# Side-chain swaps in a minibinder against a bacterial cyclase

The target was a bacterial cyclase.

Target sequence: MTTTLKIDIQVRDYDLWRHAFSQDQAGRAAHGMRRYRIFRPVDDDKRVLLDADFDESASAQGFLDVLRSKVWPDPEKAPAKIGQPTAVVARLVETHEY

Starting binder sequence: SEEKEEIKELLEEVLREAREVGLSDAAAVLEDAYKNESGGEMAMVLSFLIKKLEQSPDGNSKKSKKLRKKMRKLRKMVIKYYIIKNS

Folding the sequences together gives this model.
Amino acid sequence: MTTTLKIDIQVRDYDLWRHAFSQDQAGRAAHGMRRYRIFRPVDDDKRVLLDADFDESASAQGFLDVLRSKVWPDPEKAPAKIGQPTAVVARLVETHEY
Amino acid sequence: SEEKEEIKELLEEVLREAREVGLSDAAAVLEDAYKNESGGEMAMVLSFLIKKLEQSPDGNSKKSKKLRKKMRKLRKMVIKYYIIKNS
């Protein structure tokens, strides 16, 4: 059963944020992350939407707890944020292709 | 202090030149990190700026090389003052 951590972040500079994201300070694979997707809204270059998939909701919540406690509060690890990110842990319940 | 004033002077040069080459958003982050006395953030943003300038189409230009040299010098001063000497 796929669980997705969905994160919405406003940023001052996408490339700087992406540079810090590449450092993987929280250990994505070690926390069970199977994949991630980064979206940039077509009409807002200062906003990032991230979907990260895990096999279990406990793993997704554990990773979010690390982000909240150790990554997001540290501007060296998470630079260029505007305000607080929002996040939700959600179960995948339906997909469909046309 | 004299070290902090030297950092401020070189930082002002770096900020001006980074803005001239189109890196105004990252320069603003660097400037705010200085105001917050966040040496670790300053060092990280400087590392980002150096890499971005190296990878740009103008990376081999004399102007780009000189700016990166200033950024490396500033980064060393920031680490020495904020992380090693005053941590």
């Amino acid at each position: 059963m796929t669980t997705t951590l969905k994160i919405d972040i406003q940023v001052r500079d996408y490339d700087l944020w992406r540079h810090a994201f590449s450092q993987d300070q929280a250990g994505r694979a070690a926390h069970g992350m199977r994949r991630y997707r980064i979206f940039r809204p077509v009409d807002d270059d200062k906003r990032v939407l991230l979907d990260a998939d895990f096999d279990e909701s406990a793993s997704a919540q554990g990773f979010l707890d690390v982000l909240r406690s150790k990554v997001w509060p540290d501007p060296e690890k998470a630079p260029a944020k505007i305000g607080q990110p929002t996040a939700v842990v959600a179960r995948l319940v339906e997909t469909h292709e046309y | 202090s004299e070290e902090k004033e030297e950092i401020k002077e070189l930082l002002e040069e770096v900020l001006r030149e980074a803005r001239e080459v189109g890196l105004s958003d990252a320069a603003a982050v660097l400037e705010d990190a200085y105001k917050n006395e966040s040496g670790g953030e300053m060092a990280m943003v400087l590392s980002f700026l150096i890499k971005k300038l190296e990878q740009s189409p103008d990376g081999n230009s004399k102007k780009s090389k000189k700016l990166r040299k200033k950024m490396r010098k500033l980064r060393k001063m920031v680490i020495k003052y904020y992380i090693i000497k005053n941590s």

All structures and binding outcomes were predicted by computation, and none was measured.

## Trial 1

With A28->D and M44->F, the design ranked higher than the start. On binder helix 3, M44 had rested against target L16 and P79; F44 kept both and also reached H19, A20 and Q23. Binder position 28 only grazed target R12, before and after. The ring's broader coverage was the likelier source of the gain, although the swaps were not tested separately. Both entered the baseline.

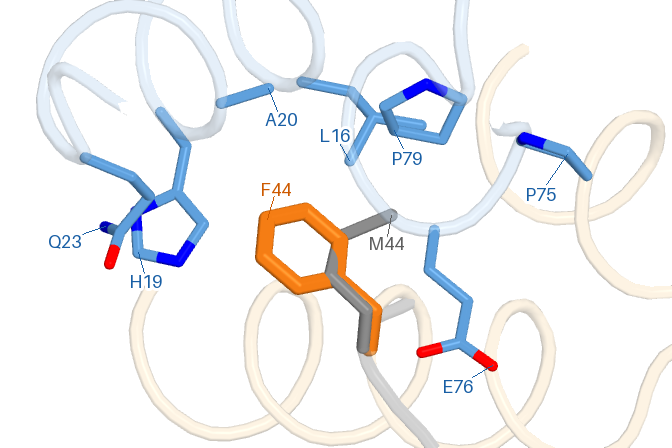
M44->F, with the old side chain gray, the new one orange, and target residues including L16, H19, A20, Q23 and P79 blue. Throughout, dashed lines are the polar contacts of just the one model drawn; a bond that most other predictions lack is treated as absent in the text.

## Trial 2

V29->D with F44->D was predicted to bind far worse than the baseline. Binder V29, on helix 2, had lain against target R12 and L16, sharing the leucine with F44. The variant could not be placed reliably, plausibly because burying carboxylates against this largely nonpolar patch was costly.

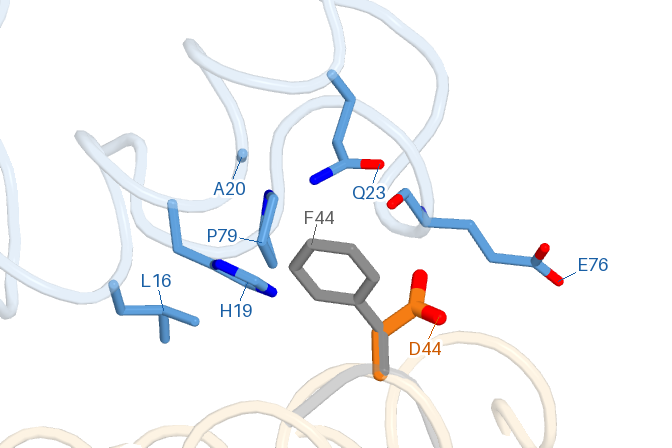
F44->D laid onto the earlier pose, near target L16, H19 and P79.

## Trial 3

The pair A26->K and E41->W ranked far lower. Binder K26 formed salt bridges with target D13 and D15, and W41 met R12, L16, P79 and A80 in place of P75. However, the binder shifted: its D25 lost target D13 and the salt bridge to K46, and its V29 lost target R12. The new contacts apparently did not repay those they displaced.

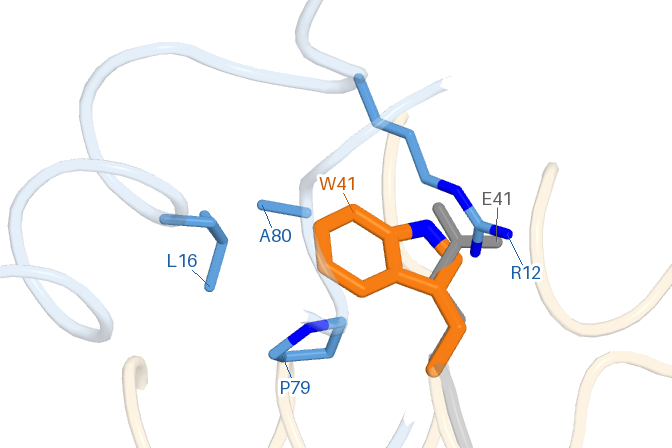
E41->W, with the old binder laid onto the new pose, beside target R12, L16, P79 and A80.

## Trial 4

A26->Y and F48->Y made the design far less likely to bind, by the model. No dependable pose emerged. Binder F48, on helix 3, had covered target D15, L16 and H19, while A26 had only brushed D13. A buried hydroxyl at 48 or crowding at 26 could have been responsible.

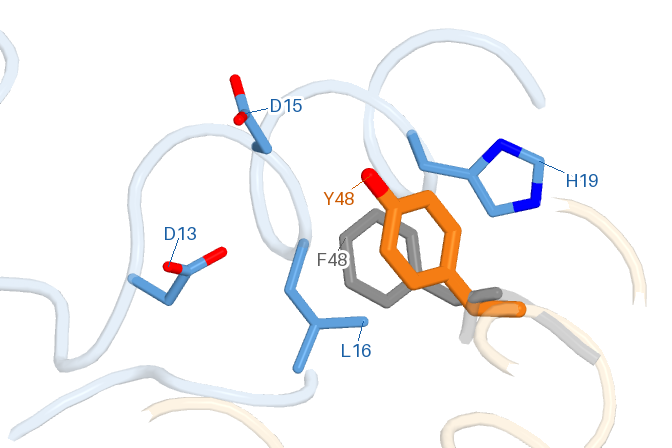
F48->Y beside target D13, D15, L16 and H19.

## Trial 5

Combining D25->T, F44->V and K52->M gave a variant that greatly underperformed in silico, and its placement was uncertain. The swaps removed the charges behind the salt bridges from binder D25 to target K46 and from binder K52 to target D15. Valine was also probably too short to span the surface under F44.

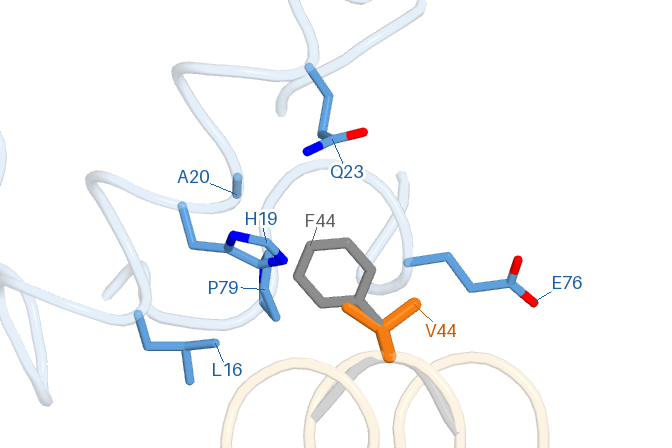
F44->V superimposed on the earlier pose, with target L16, A20 and P79.

## Trial 6

Predicted binding was far worse after D28->T, E41->K and F44->H, and the model settled on no clear complex. Lysine reversed the charge of a binder residue that had touched target P75. Histidine kept a ring at 44, but a smaller, more polar one that may have suited target L16 and P79 less well.

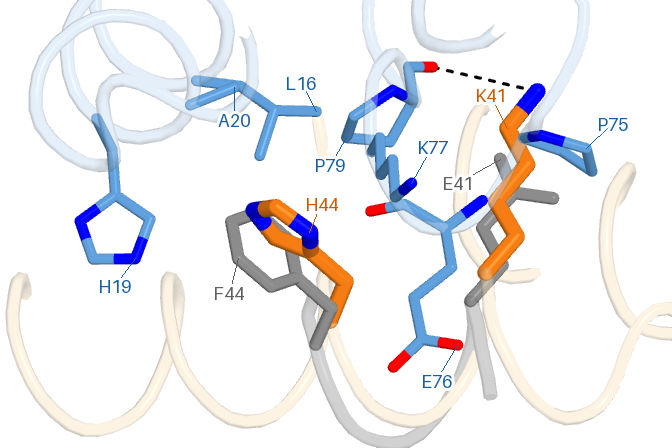
F44->H and E41->K near target L16, H19, P75, E76 and P79.

## Trial 7

The swaps V29->A, S38->E and K51->Q ranked far below the baseline and yielded no trustworthy pose. Binder S38 and K51 had only skimmed target P75 and H19, respectively. Trimming V29, which had sat against target R12 and L16, was therefore a plausible but unisolated cause.

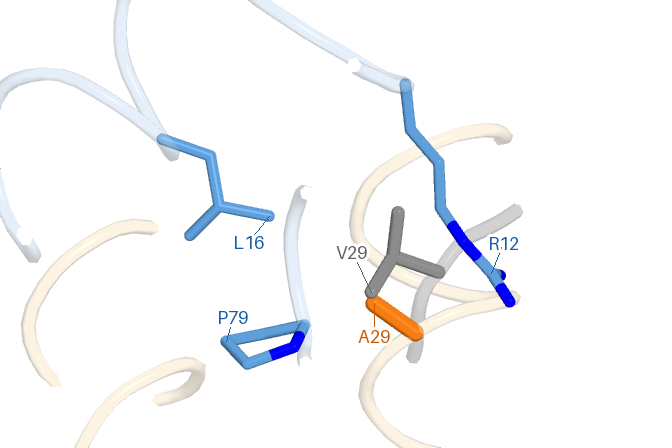
V29->A facing target R12, L16 and P79.

## Trial 8

N36->Q with E41->A outperformed the baseline in silico, and both swaps were kept. Binder Q36 lightly touched target P75, whereas N36 had made no steady contact. A41 retained the contact with P75, and binder V29 gained target P79. A small, uncharged side chain may have let the helices sit more snugly against this proline-containing loop.

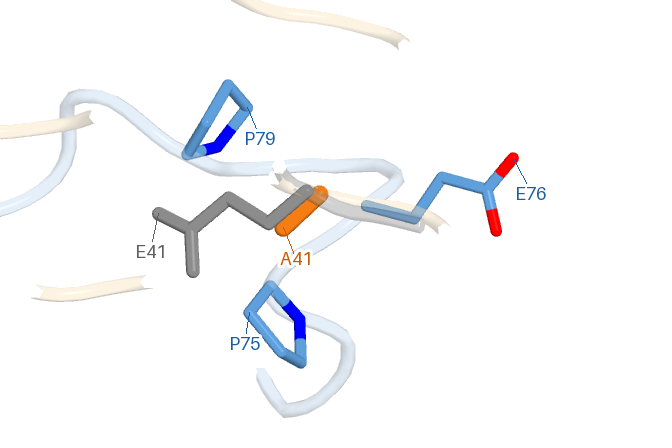
E41->A next to target P75, E76 and P79.

## Trial 9

A variant carrying Q36->I, S38->I and F44->N was far less likely to bind, by the model, and had no well-defined pose. Any nonpolar surface added near target P75 apparently failed to offset a short polar amide in place of the binder's ring, though the isoleucines could also have done harm.

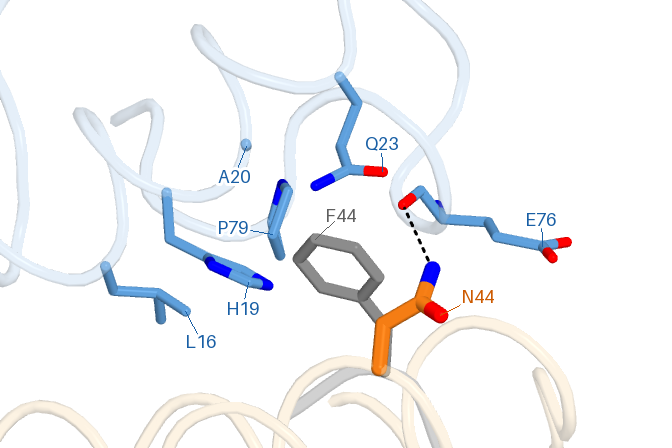
F44->N among target L16, H19, A20, Q23 and P79.

## Trial 10

Together, G40->N, Q55->E and S64->Y ranked lower and were not retained. Binder N40 leaned on target E76, which glycine had scarcely reached. Binder positions 55 and 64 had no steady target contact in either design. The contacts did not explain the decline.

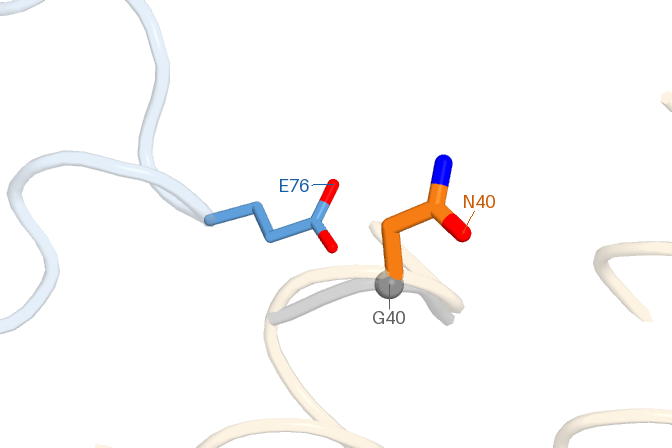
G40->N beside target E76.

## Trial 11

D25->E and F48->I were predicted to weaken binding greatly, and no reliable complex was found. Binder D25 had contacted target R12 and D13 and paired with K46; glutamate kept the charge but may have carried it too far. Branched isoleucine may likewise have been a poor substitute for a flat ring over target D15, L16 and H19.

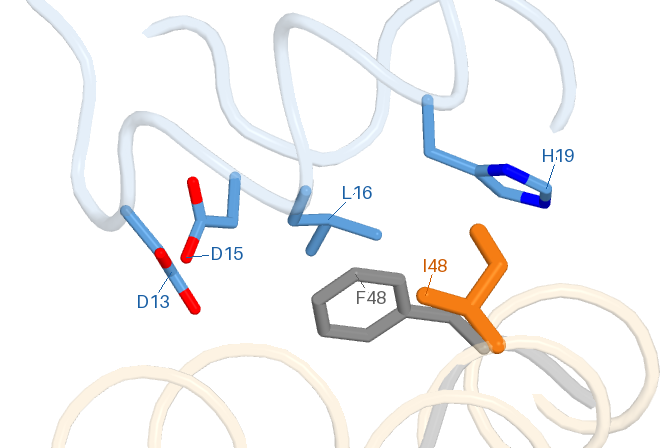
F48->I laid onto the earlier pose, by target D15, L16 and H19.

## Trial 12

With F44->Q and F48->M, the design underperformed in silico by a wide margin. Binder M48 kept the ring's partners, but Q44 lost target L16 and Q23. Q44 hydrogen-bonded to the backbone of target E76, and the backbone of binder G40 also bonded to E76. Meanwhile, binder D25 and A41 lost their packing against target D13 and P75, respectively. The added hydrogen bonds seemed a poor trade for that close fit.

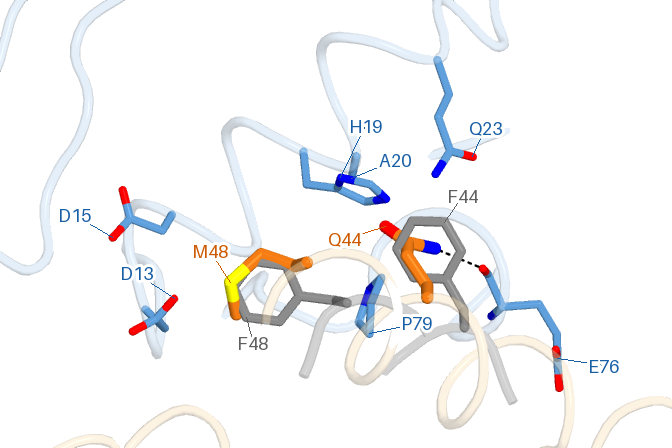
F44->Q and F48->M with target D15, H19, A20, E76 and P79.

## Trial 13

S38->E, G40->R and S64->V were together predicted to bind better, and formed the new baseline. Binder E38, in a loop, and R40, on helix 3, settled against target P75 and E76, respectively, where contact had been marginal. Arginine's charge probably suited the acidic E76, although no salt bridge was seen. Binder V64 made no steady contact. E38 had also appeared in trial 7, suggesting that the loss there came from its companion swaps or the different background.

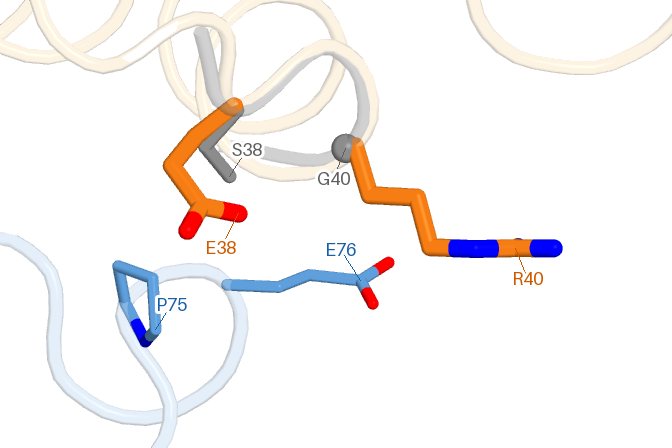
S38->E and G40->R against target P75 and E76.

## Trial 14

The double swap D25->W and F44->W ranked far lower, leaving the binder's position unresolved. Tryptophan at 25 could not form the salt bridge to target K46. At 44, it may have been too bulky for the space between target L16 and P79.

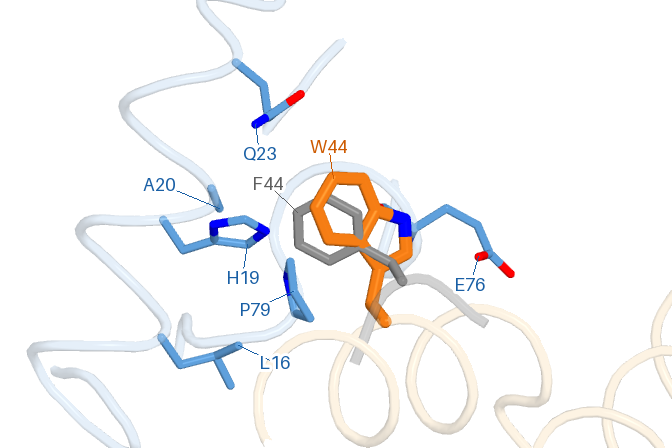
F44->W amid target L16, H19, A20, Q23 and P79.

## Trial 15

After E38->A and A41->T, binding was far less likely, by the model. Binder A38 lost steady contact with the target, and T41 hydrogen-bonded to the backbone of target P75 where alanine had packed against that residue. As in trial 12, a hydrogen bond appeared not to compensate for lost packing.

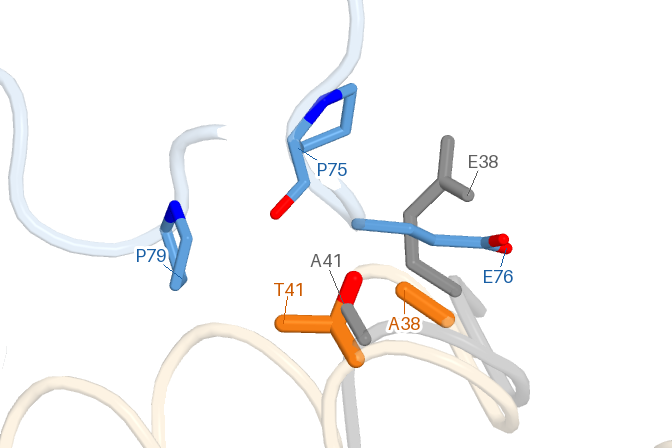
A41->T and E38->A near target P75, E76 and P79.

## Trial 16

D32->R, F44->M and F48->Y heavily underperformed the baseline in silico and gave no credible pose. Binder D32 had formed a salt bridge with target R12, which arginine would be expected to repel. Methionine undid the enlargement at 44, and tyrosine at 48 had also accompanied the loss in trial 4.

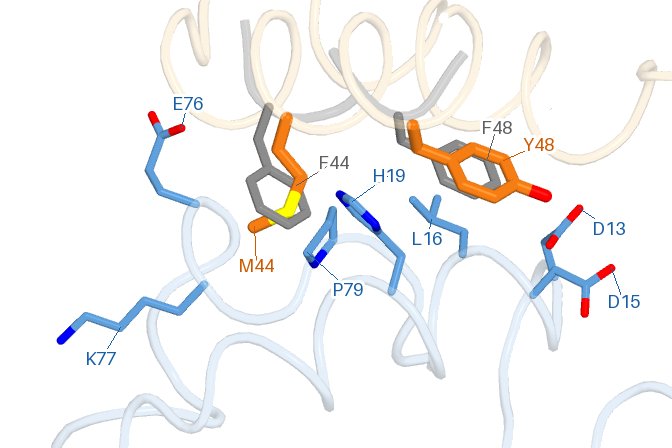
F44->M and F48->Y alongside target D15, L16, H19 and P79.

## Trial 17

Pairing V29->E with F44->H led to far worse predicted binding, with no settled arrangement. Both original binder residues had contacted target L16 and P79. As in trial 2, more polar replacements probably matched these hydrocarbon side chains poorly.

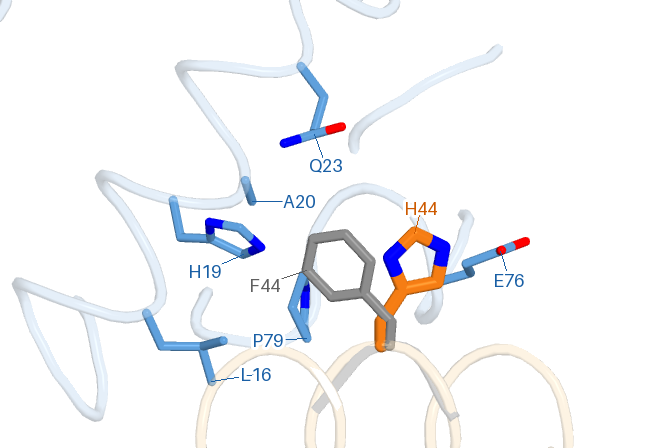
F44->H overlaid on the earlier pose, near target L16, H19 and P79.

## Trial 18

The set F44->S, F48->I and K52->Y ranked far lower and could not be positioned with confidence. It removed both binder rings from target L16 and H19, along with the charge that paired with target D15. Any of these losses could have contributed.

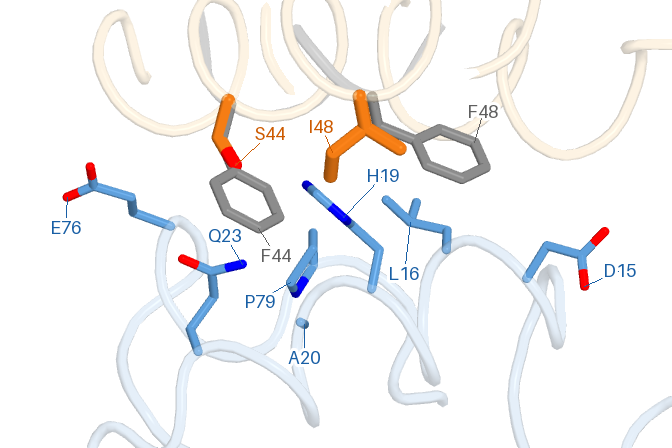
F44->S and F48->I laid onto the earlier pose, with target D15, L16, H19 and P79.

## Trial 19

R40->E with K51->A was predicted to bind far worse. Binder E40 still lay against target E76, but now brought like charges close together, while A51 lost a faint contact with target H19. Repulsion was the more evident explanation, though the swap at 51 could not be excluded.

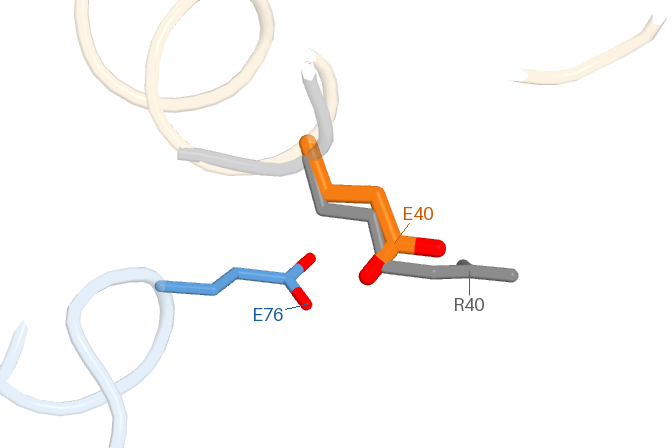
R40->E opposite target E76.

## Final design and target preferences

The best design came from trial 13 and carried A28->D, N36->Q, S38->E, G40->R, E41->A, M44->F and S64->V. It ranked far higher than the start, and its interface was predicted with confidence.

Final binder sequence: SEEKEEIKELLEEVLREAREVGLSDAADVLEDAYKQEEGRAMAFVLSFLIKKLEQSPDGNSKKVKKLRKKMRKLRKMVIKYYIIKNS

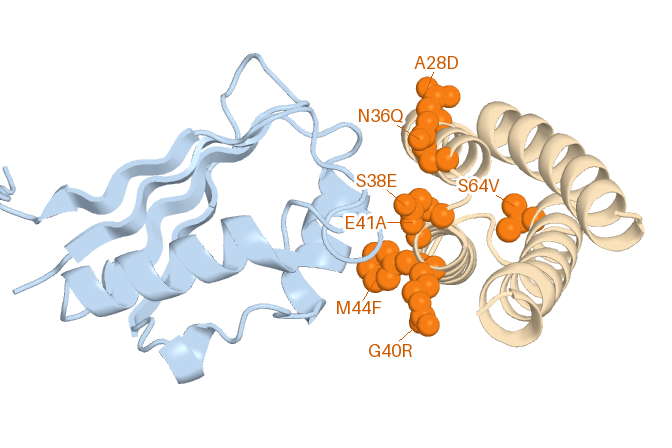
The final complex, with the target pale blue, the binder pale orange and side chains that differ from the start as orange spheres.

Because swaps always came in groups, preferences at single positions remained inferences. The predictions favored a nonpolar core of binder V29, F44, V45 and F48 around target L16, with the phenylalanines also covering H19, and V29 and F44 reaching P79. Around this core they favored complementary charges: binder D25 with target K46, binder D32 with target R12, and binder K52 with target D15. At the target's P75 and E76 loop, they favored a small alanine at binder position 41, a longer side chain such as glutamate at 38, and arginine at 40.

The changes to avoid, by the model, were polar or smaller residues at binder position 29, replacement of either phenylalanine, disruption of the salt bridges, an acid facing target E76, and new polar contacts gained at the expense of existing packing.